# Fitting a minibinder to sigma-24

One leucine stands out in this site on RNA polymerase subunit sigma-24 from Spirochaetota. It sits at the end of a helix, offering a binder both a greasy side chain to cover and a backbone to hydrogen-bond with. All structures and binding effects here are model predictions, and experiments could tell a different story.

The target sequence: MELFNGFYAKLYRIVWGICGQGEAAEEICQEAFLRYYERRDRLPGGDEACYWLIRVAKNLALNYEKRRRRENEVYRQYSLQASKTVRNDGEHEVLADESLKAVQKALSMVPYKLRIVLILKEYADYPYSAIAKILHITENNVKIRVFRARQHLIKLLSGEELYVP

The starting 79-residue minibinder: MEIKENPRRYPRKSAKSVIALLEAFFDHKETKRELKEALEIVNNSSSANLYAEFYREDGEIYIEFYDGDKLLRKVEIKQ

Folding the sequences together gives this model.
Amino acid sequence: MELFNGFYAKLYRIVWGICGQGEAAEEICQEAFLRYYERRDRLPGGDEACYWLIRVAKNLALNYEKRRRRENEVYRQYSLQASKTVRNDGEHEVLADESLKAVQKALSMVPYKLRIVLILKEYADYPYSAIAKILHITENNVKIRVFRARQHLIKLLSGEELYVP
Amino acid sequence: MEIKENPRRYPRKSAKSVIALLEAFFDHKETKRELKEALEIVNNSSSANLYAEFYREDGEIYIEFYDGDKLLRKVEIKQ
């Protein structure tokens, strides 16, 4: 009820950080909340409910990425036959903000285990202790992963890789 | 002699994106303040010759902002 007021937006931003696609992130957040409401009599309230929702949503986002990869392989083979039909329609819709696209792309290039701690820290504004609890890792491990995630971003920005975000 | 390691130059448009990325994911208090000031410099300038340069020097990370040959601001990216 009011306990979840504002949390949906936070959950959406977390999922969007993982998968990078707004429609998918919306569907994933809705599914996570549906699963919560189906089980609410057996689940804790408060912060533990929010942590549970984050865990469900991140798993759904990972499953979405796995399915999308398989579908892209099938679609690539299929599009060799029907490539003249519906191509590149989404490219026009995504060109909204160059800075947002650059941040999104850079984030997607960070390995998932590092990326998720950075998302929870910066997009969801959780302290290290909460992130540790959400991900079932030590607080020290969270700190190390944040540092390593930032090292990946530094590499992407330097001339070493000759890659423009 | 000052030697910049693997420098990468970003034109004005990309410089804003680099600032946005750094500000989003590097939360060192001094770094964030300096990046906000750098963004104001970039936003208030109409110069076609504005660019940023990202580089490593002696293990430290820097981003500098130029208008042609004129250095406007130098920021150390701290973790």

That leucine is the target's Leu157. At the start, binder residues Val18, Leu21, Leu22 and Phe54 gather around it, while Tyr10 bonds to its backbone. The binder's Phe25 lies in a largely hydrophobic pocket nearby, and its Asp27 pairs with the target's Lys121 and Arg150. Each round edits the parent, meaning the best binder so far.

## Round 1: S17D/F54V

Against the target, the S17D/F54V form is predicted to perform better than the parent. In the binder's first helix, Ser17 only grazes the target, whereas Asp17 hydrogen-bonds to target Ser99 and rests on Ala102. On the second strand, the smaller Val54 keeps target Ile154 and Leu157 but gives up Ser158.

Elsewhere, binder Pro11, Lys13 and Gln79 gain contacts as Asn6 and Arg8 lose some. A carboxylate is a good partner for a serine hydroxyl, but either edit could be responsible. Both carry forward.

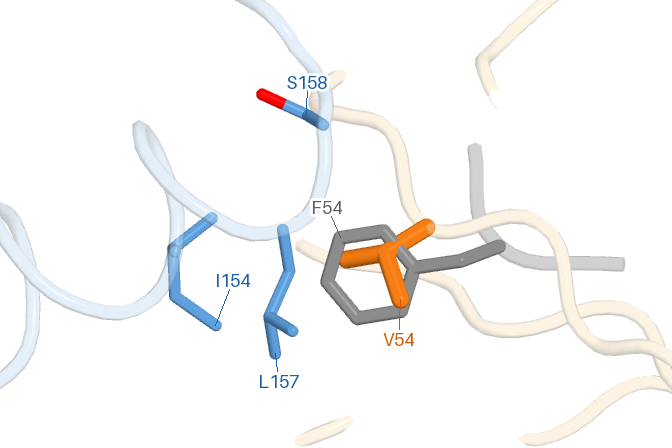
F54V beside target Ile154, Leu157 and Ser158, with the old side chain in gray, the new one in orange and target residues in blue. In every panel, a dashed line is a polar contact in that particular model; only those that persist from model to model count as bonds in the text.

## Round 2: E23L/V54F

For binding to the target, E23L/V54F is predicted to be harmful. Binder position 23, in the first helix, makes no lasting contact either way. Phe54 regains target Ser158 and the binder's Asn6 and Arg8 recover contacts, but Asp17 loses its bond to target Ser99, and binder Pro11 and Lys13 let go. The bulky ring may shift how the binder sits. The parent stays.

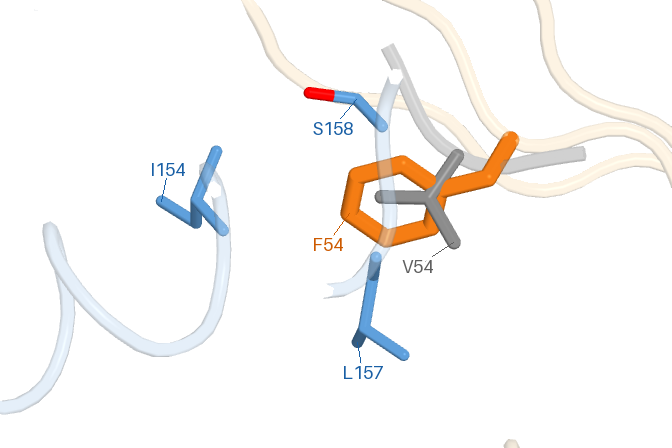
V54F with target Ile154, Leu157 and Ser158.

## Round 3: F25M/Q79E

When you put F25M/Q79E into the binder, predicted affinity falls sharply. In the parent, Phe25 ends the first helix, nestled among target Val103, Leu107, Leu118, Glu122, Tyr123 and Leu153. The binder's terminal Gln79 hydrogen-bonds to target Gln151 and the backbone of Phe147.

The variant cannot be placed reliably, so its contacts are unknown. Flexible methionine may fill the pocket less well than a flat ring, though the new charge at 79 could also matter. Neither edit is kept.

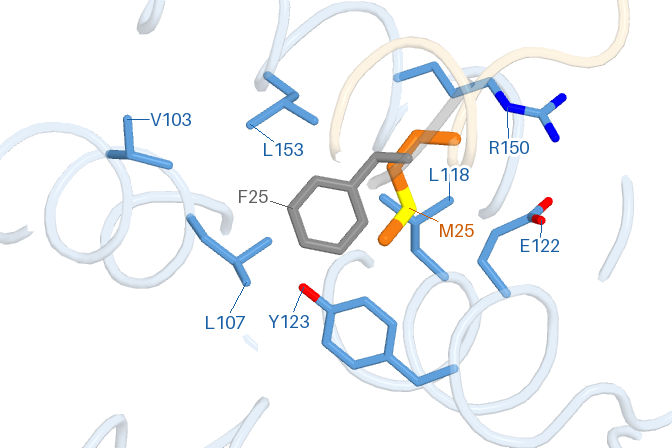
F25M among target Val103, Leu107, Leu118, Tyr123 and Leu153.

## Round 4: K13I/D17N

The K13I/D17N form performs far worse than the parent in the model. In the first helix, Lys13 leans on target Leu157, a contact Ile13 does not hold. Asn17 still bonds to target Ser99 and even adds a bond to its backbone, while binder Pro11 and Gln79 lose their links to target Ser158 and Gln151. Those losses, or the removal of two charges, may outweigh the extra bond. The pair is dropped.

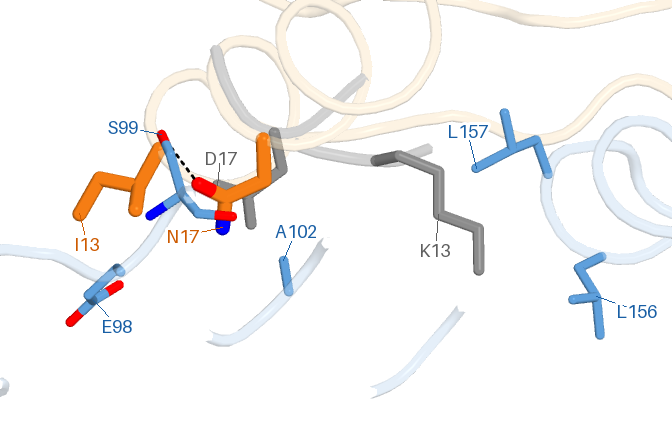
D17N and K13I with target Glu98, Ser99, Ala102 and Leu157.

## Round 5: L21I/N43S/F65V

For computed binding, L21I/N43S/F65V is beneficial. In the first helix, Ile21 keeps target Val103, Ala106 and Leu157 and trades Leu153 for Ala102. Isoleucine branches closer to the backbone than leucine, which may suit a surface lined with small alanines.

Binder positions 43, in the second helix, and 65, on the third strand, stay off the target but could act through the fold. Binder Asn6 also gains a backbone bond to target Gly159, while Pro11, Lys13 and Gln79 shed contacts. The credit cannot be divided, and all three edits join the parent.

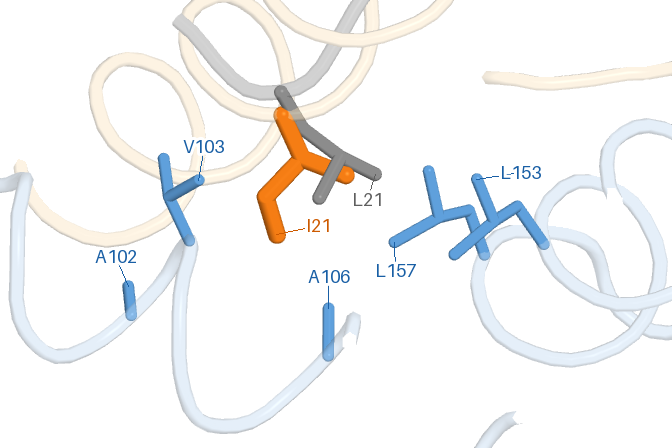
L21I against target Ala102, Val103, Ala106, Leu153 and Leu157.

## Round 6: I21V/A24L

With I21V/A24L in the binder, expected affinity drops steeply. Val21 holds only target Val103, losing Ala102, Ala106 and Leu157. A helical turn away, Ala24 just brushes the target, while Leu24 reaches target Tyr123. The shorter valine probably leaves a gap, and the larger leucine may prop the helix away from the surface. The parent stands.

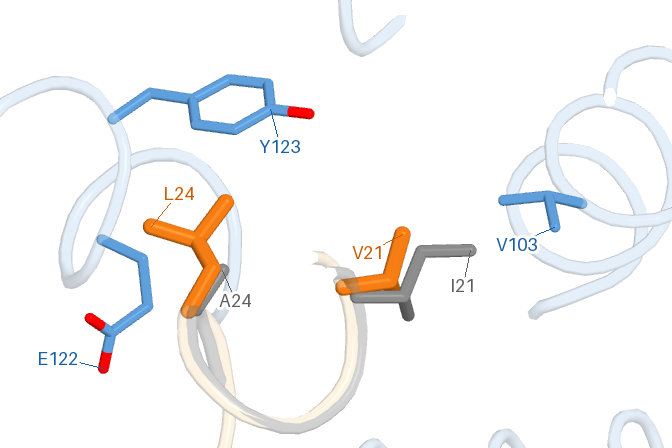
I21V and A24L near target Val103, Glu122 and Tyr123, with the old binder laid onto the new pose.

## Round 7: I21V/D27Q

Against the target, the I21V/D27Q form is modelled as worse than the parent. This time Val21 loses only target Ala102, suggesting that Leu24 contributes to the previous round's wider disruption.

In the loop after the first helix, Gln27 replaces Asp27's like-charge encounter with target Glu122 by a hydrogen bond, but forfeits the salt bridges to Lys121 and Arg150. That looks like a poor exchange, although the valine and the loss of binder Asn6's contacts may share the blame. Both edits are discarded.

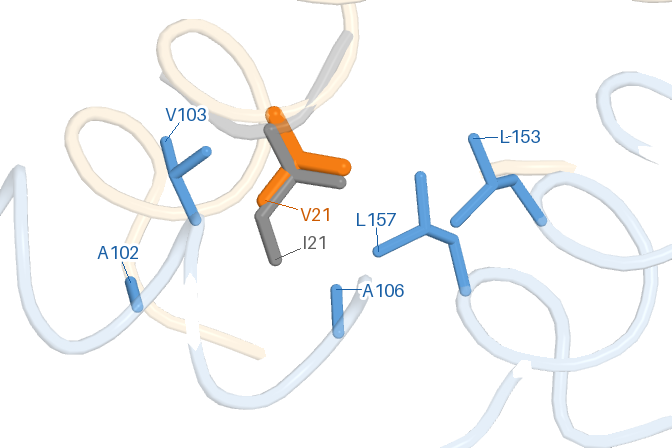
I21V with target Ala102, Val103, Ala106, Leu153 and Leu157.

## Round 8: Y10I/I77W

For predicted binding, Y10I/I77W is very harmful. Tyr10, on the binder's first strand, lies against target Leu157 and bonds to its backbone, while Ile77, in the tail, skims target Ile154. No trustworthy arrangement emerges for the variant. Isoleucine lacks tyrosine's reach and hydroxyl, and tryptophan may be too bulky, so either could be at fault. The parent is unchanged.

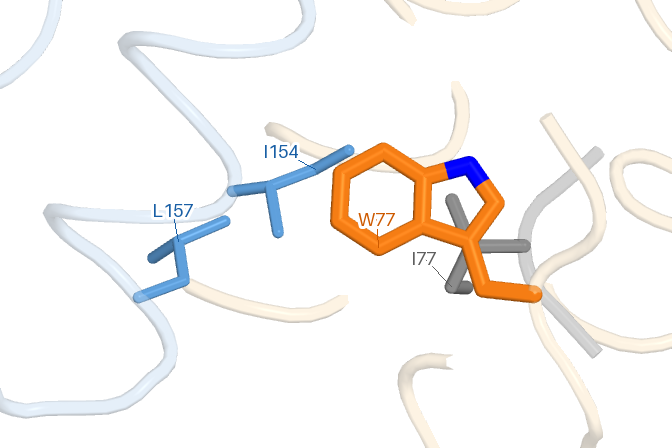
I77W near target Ile154 and Leu157.

## Round 9: E23I/R56S

When you put E23I/R56S into the binder, computed affinity holds. Position 23 again has no stable partner on the target. On the second strand, Arg56 forms a salt bridge with target Glu160 that Ser56 cannot make. Charge pairs on loops often compete with water, which may be why this one seems dispensable. With no gain, the parent stays.

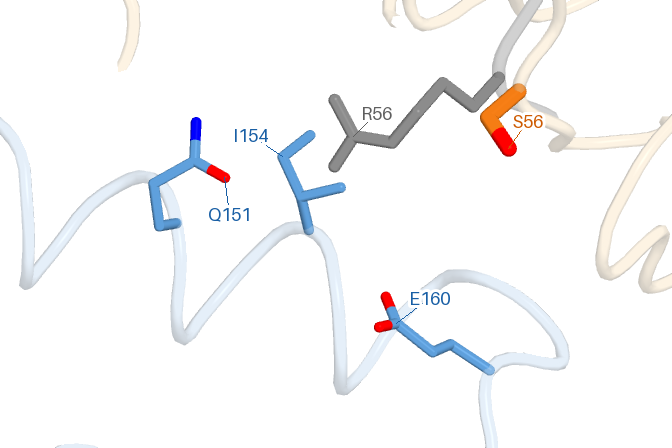
R56S with target Gln151, Ile154 and Glu160.

## Round 10: V54L/R56K

The V54L/R56K form is predicted to perform on a par with the parent. Leu54 keeps target Leu157 but not Ser158, and Lys56, though still positive, does not maintain the bridge to target Glu160. Binder Asn6 also releases target Gly159 and Glu160. This again suggests that contacts with the target's loop count for little. Neither edit carries forward.

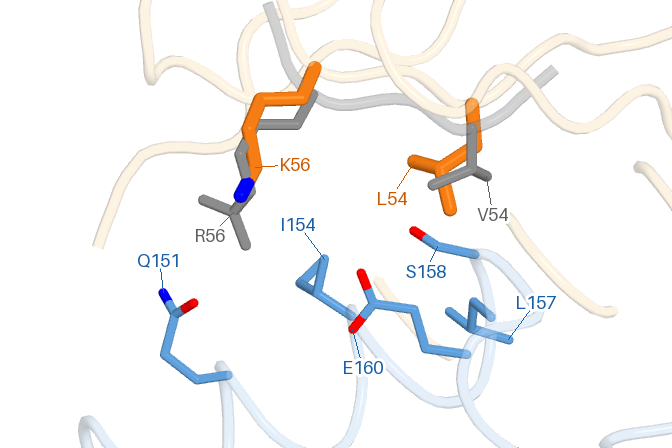
V54L and R56K beside target Ile154, Leu157, Ser158 and Glu160.

## Round 11: R12K/E23L

For binding to the target, R12K/E23L is predicted to help. Both positions lie in the first helix, and neither touches the target steadily before or after, so the contacts do not explain the gain. Both edits enter the parent. Since E23L also appears in round 2, the setback there more likely comes from Phe54, though the parents differ.

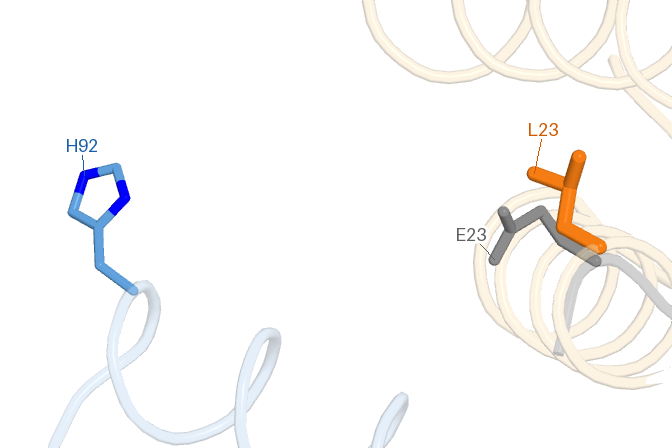
E23L with target His92.

## Round 12: A20V/L22Y/I61M

Put A20V/L22Y/I61M into the binder, and modelled affinity plunges. In the parent's first helix, Ala20 lightly touches target Val103 and Leu22 covers target Leu157. On the third strand, Ile61 meets target Ile154. The variant's position on the target is uncertain. Larger or longer side chains may crowd this hydrophobic patch, but no single edit can be blamed, and none is kept.

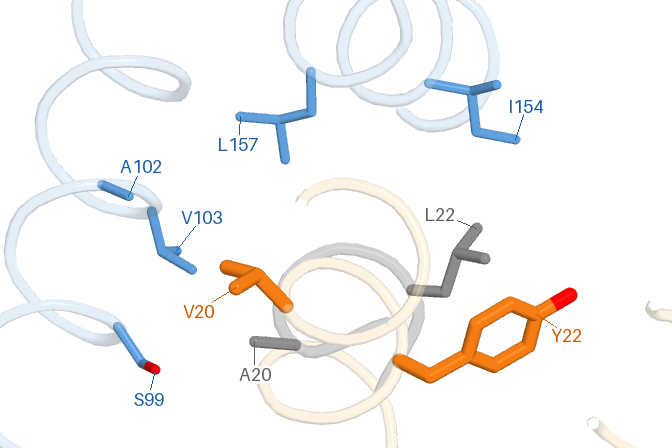
A20V and L22Y with target Ser99, Ala102, Val103, Ile154 and Leu157.

## Round 13: Y10H/V54S

Against the target, the Y10H/V54S form is expected to do far worse than the parent. His10 loses tyrosine's bond to the backbone of target Leu157, Ser54 loses valine's packing on target Leu157 and Ser158, and both now scarcely reach the leucine. Binder Asn6 also parts from target Gly159. Smaller polar side chains probably leave Leu157 poorly covered. The parent remains.

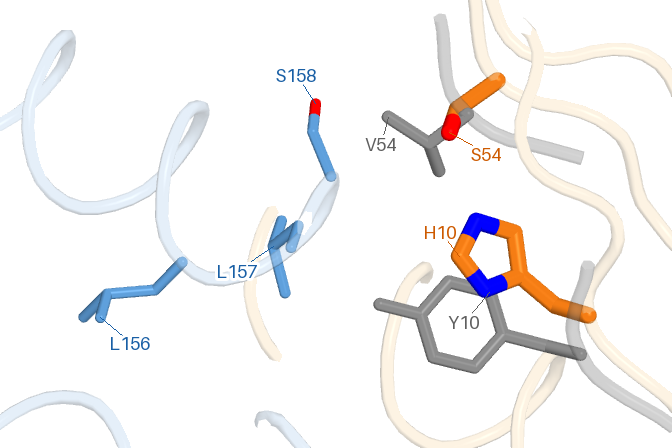
Y10H and V54S around target Leu156, Leu157 and Ser158.

## Round 14: K13A/F25L/V54R

For modelled binding, K13A/F25L/V54R is severely damaging. The edits remove the lysine that now pairs with target Glu98, take the aromatic ring from position 25, and put a long, charged side chain where valine meets target Leu157. Each is a plausible cost, but without a dependable model of the complex, these remain inferences. All three are dropped.

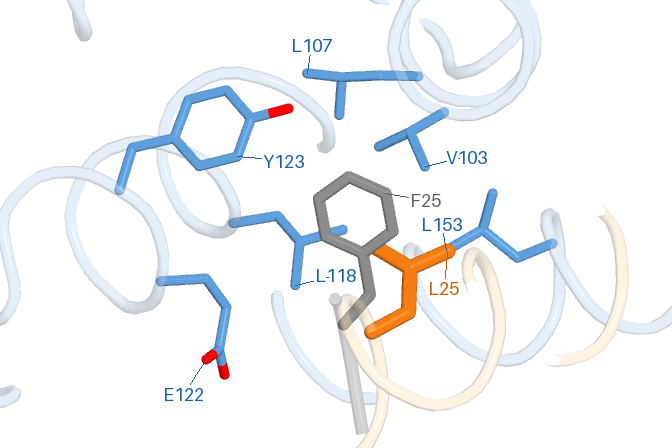
F25L among target Val103, Leu107, Leu118, Tyr123 and Leu153, with the variant laid onto the earlier design's pose.

## Round 15: F25Y/F26N

When you put F25Y/F26N into the binder, predicted affinity falls a long way. Tyrosine keeps the ring at 25 but adds a hydroxyl that may be costly to bury among leucines. In the adjoining loop, Asn26 replaces a ring that lies against target Arg150 and Ile154. The model settles on no clear binding mode, so either change could be responsible. The parent stands.

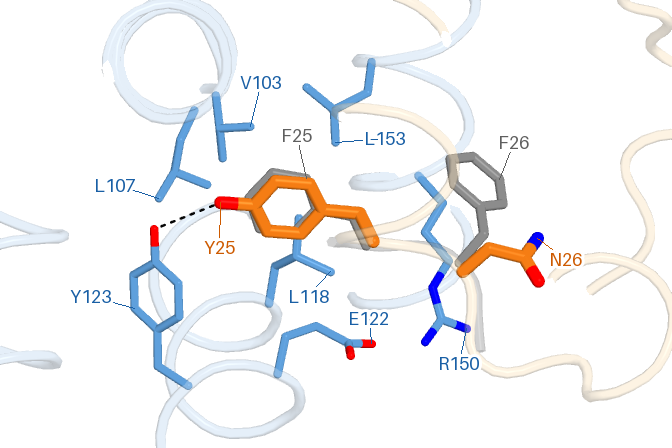
F25Y and F26N with target Leu107, Leu118, Tyr123, Arg150 and Leu153.

## Round 16: Y10F/F25Q

The Y10F/F25Q form is computed to perform far worse than the parent. Phe10 lacks the hydroxyl that presumably bonds to the backbone of target Leu157, and Gln25 offers a polar amide to a mostly greasy pocket. Both seem unfavorable, though the variant's placement is too uncertain to show new contacts. Neither edit is kept.

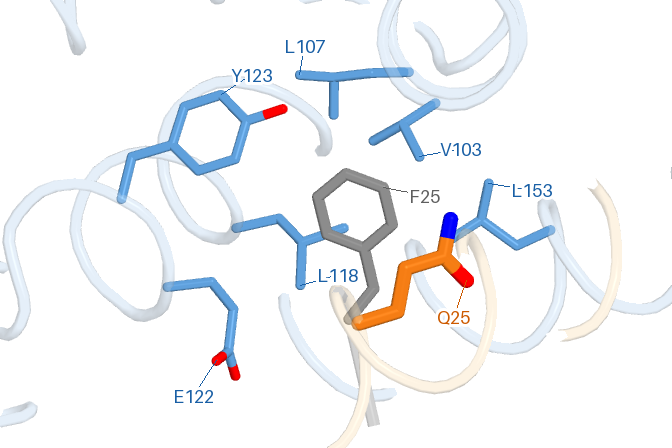
F25Q among target Val103, Leu107, Leu118, Tyr123 and Leu153, with the variant laid onto the earlier design's pose.

## What this target wants

The best design comes from round 11 and carries R12K/S17D/L21I/E23L/N43S/F54V/F65V. It is predicted to bind far better than the start, with a confidently modelled interface.

Its sequence: MEIKENPRRYPKKSAKDVIAILLAFFDHKETKRELKEALEIVSNSSSANLYAEVYREDGEIYIEVYDGDKLLRKVEIKQ

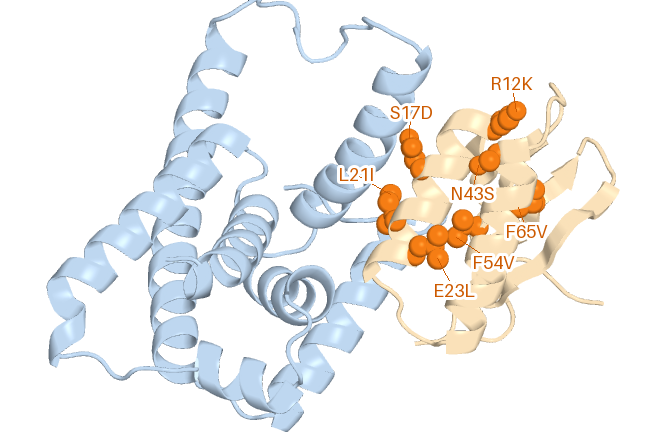
The whole final complex, with the target in pale blue, the binder in pale orange and side chains that differ from the start as orange spheres.

The predictions favor phenylalanine at binder position 25, in the pocket around target Leu107, Leu118 and Tyr123. Variants with methionine, leucine, tyrosine or glutamine there all fare far worse, though each carries other edits too. They also favor enclosing target Leu157 with Tyr10 and its backbone hydrogen bond, the aliphatic Val18, Ile21 and Leu22, and valine or leucine at 54. Binder Phe26 and Ile61 extend that hydrophobic cover over target Ile154.

At the edges, the favored design uses Asp17 to bond with target Ser99, Asp27 to pair with target Lys121 and Arg150, and Lys13 to meet target Glu98. The salt bridge to target Glu160 appears optional. The predictions argue against shortening Ile21, neutralizing those aspartates, adding bulk to the first helix's contact face, or placing polar or charged side chains at 54, where the binder meets Leu157.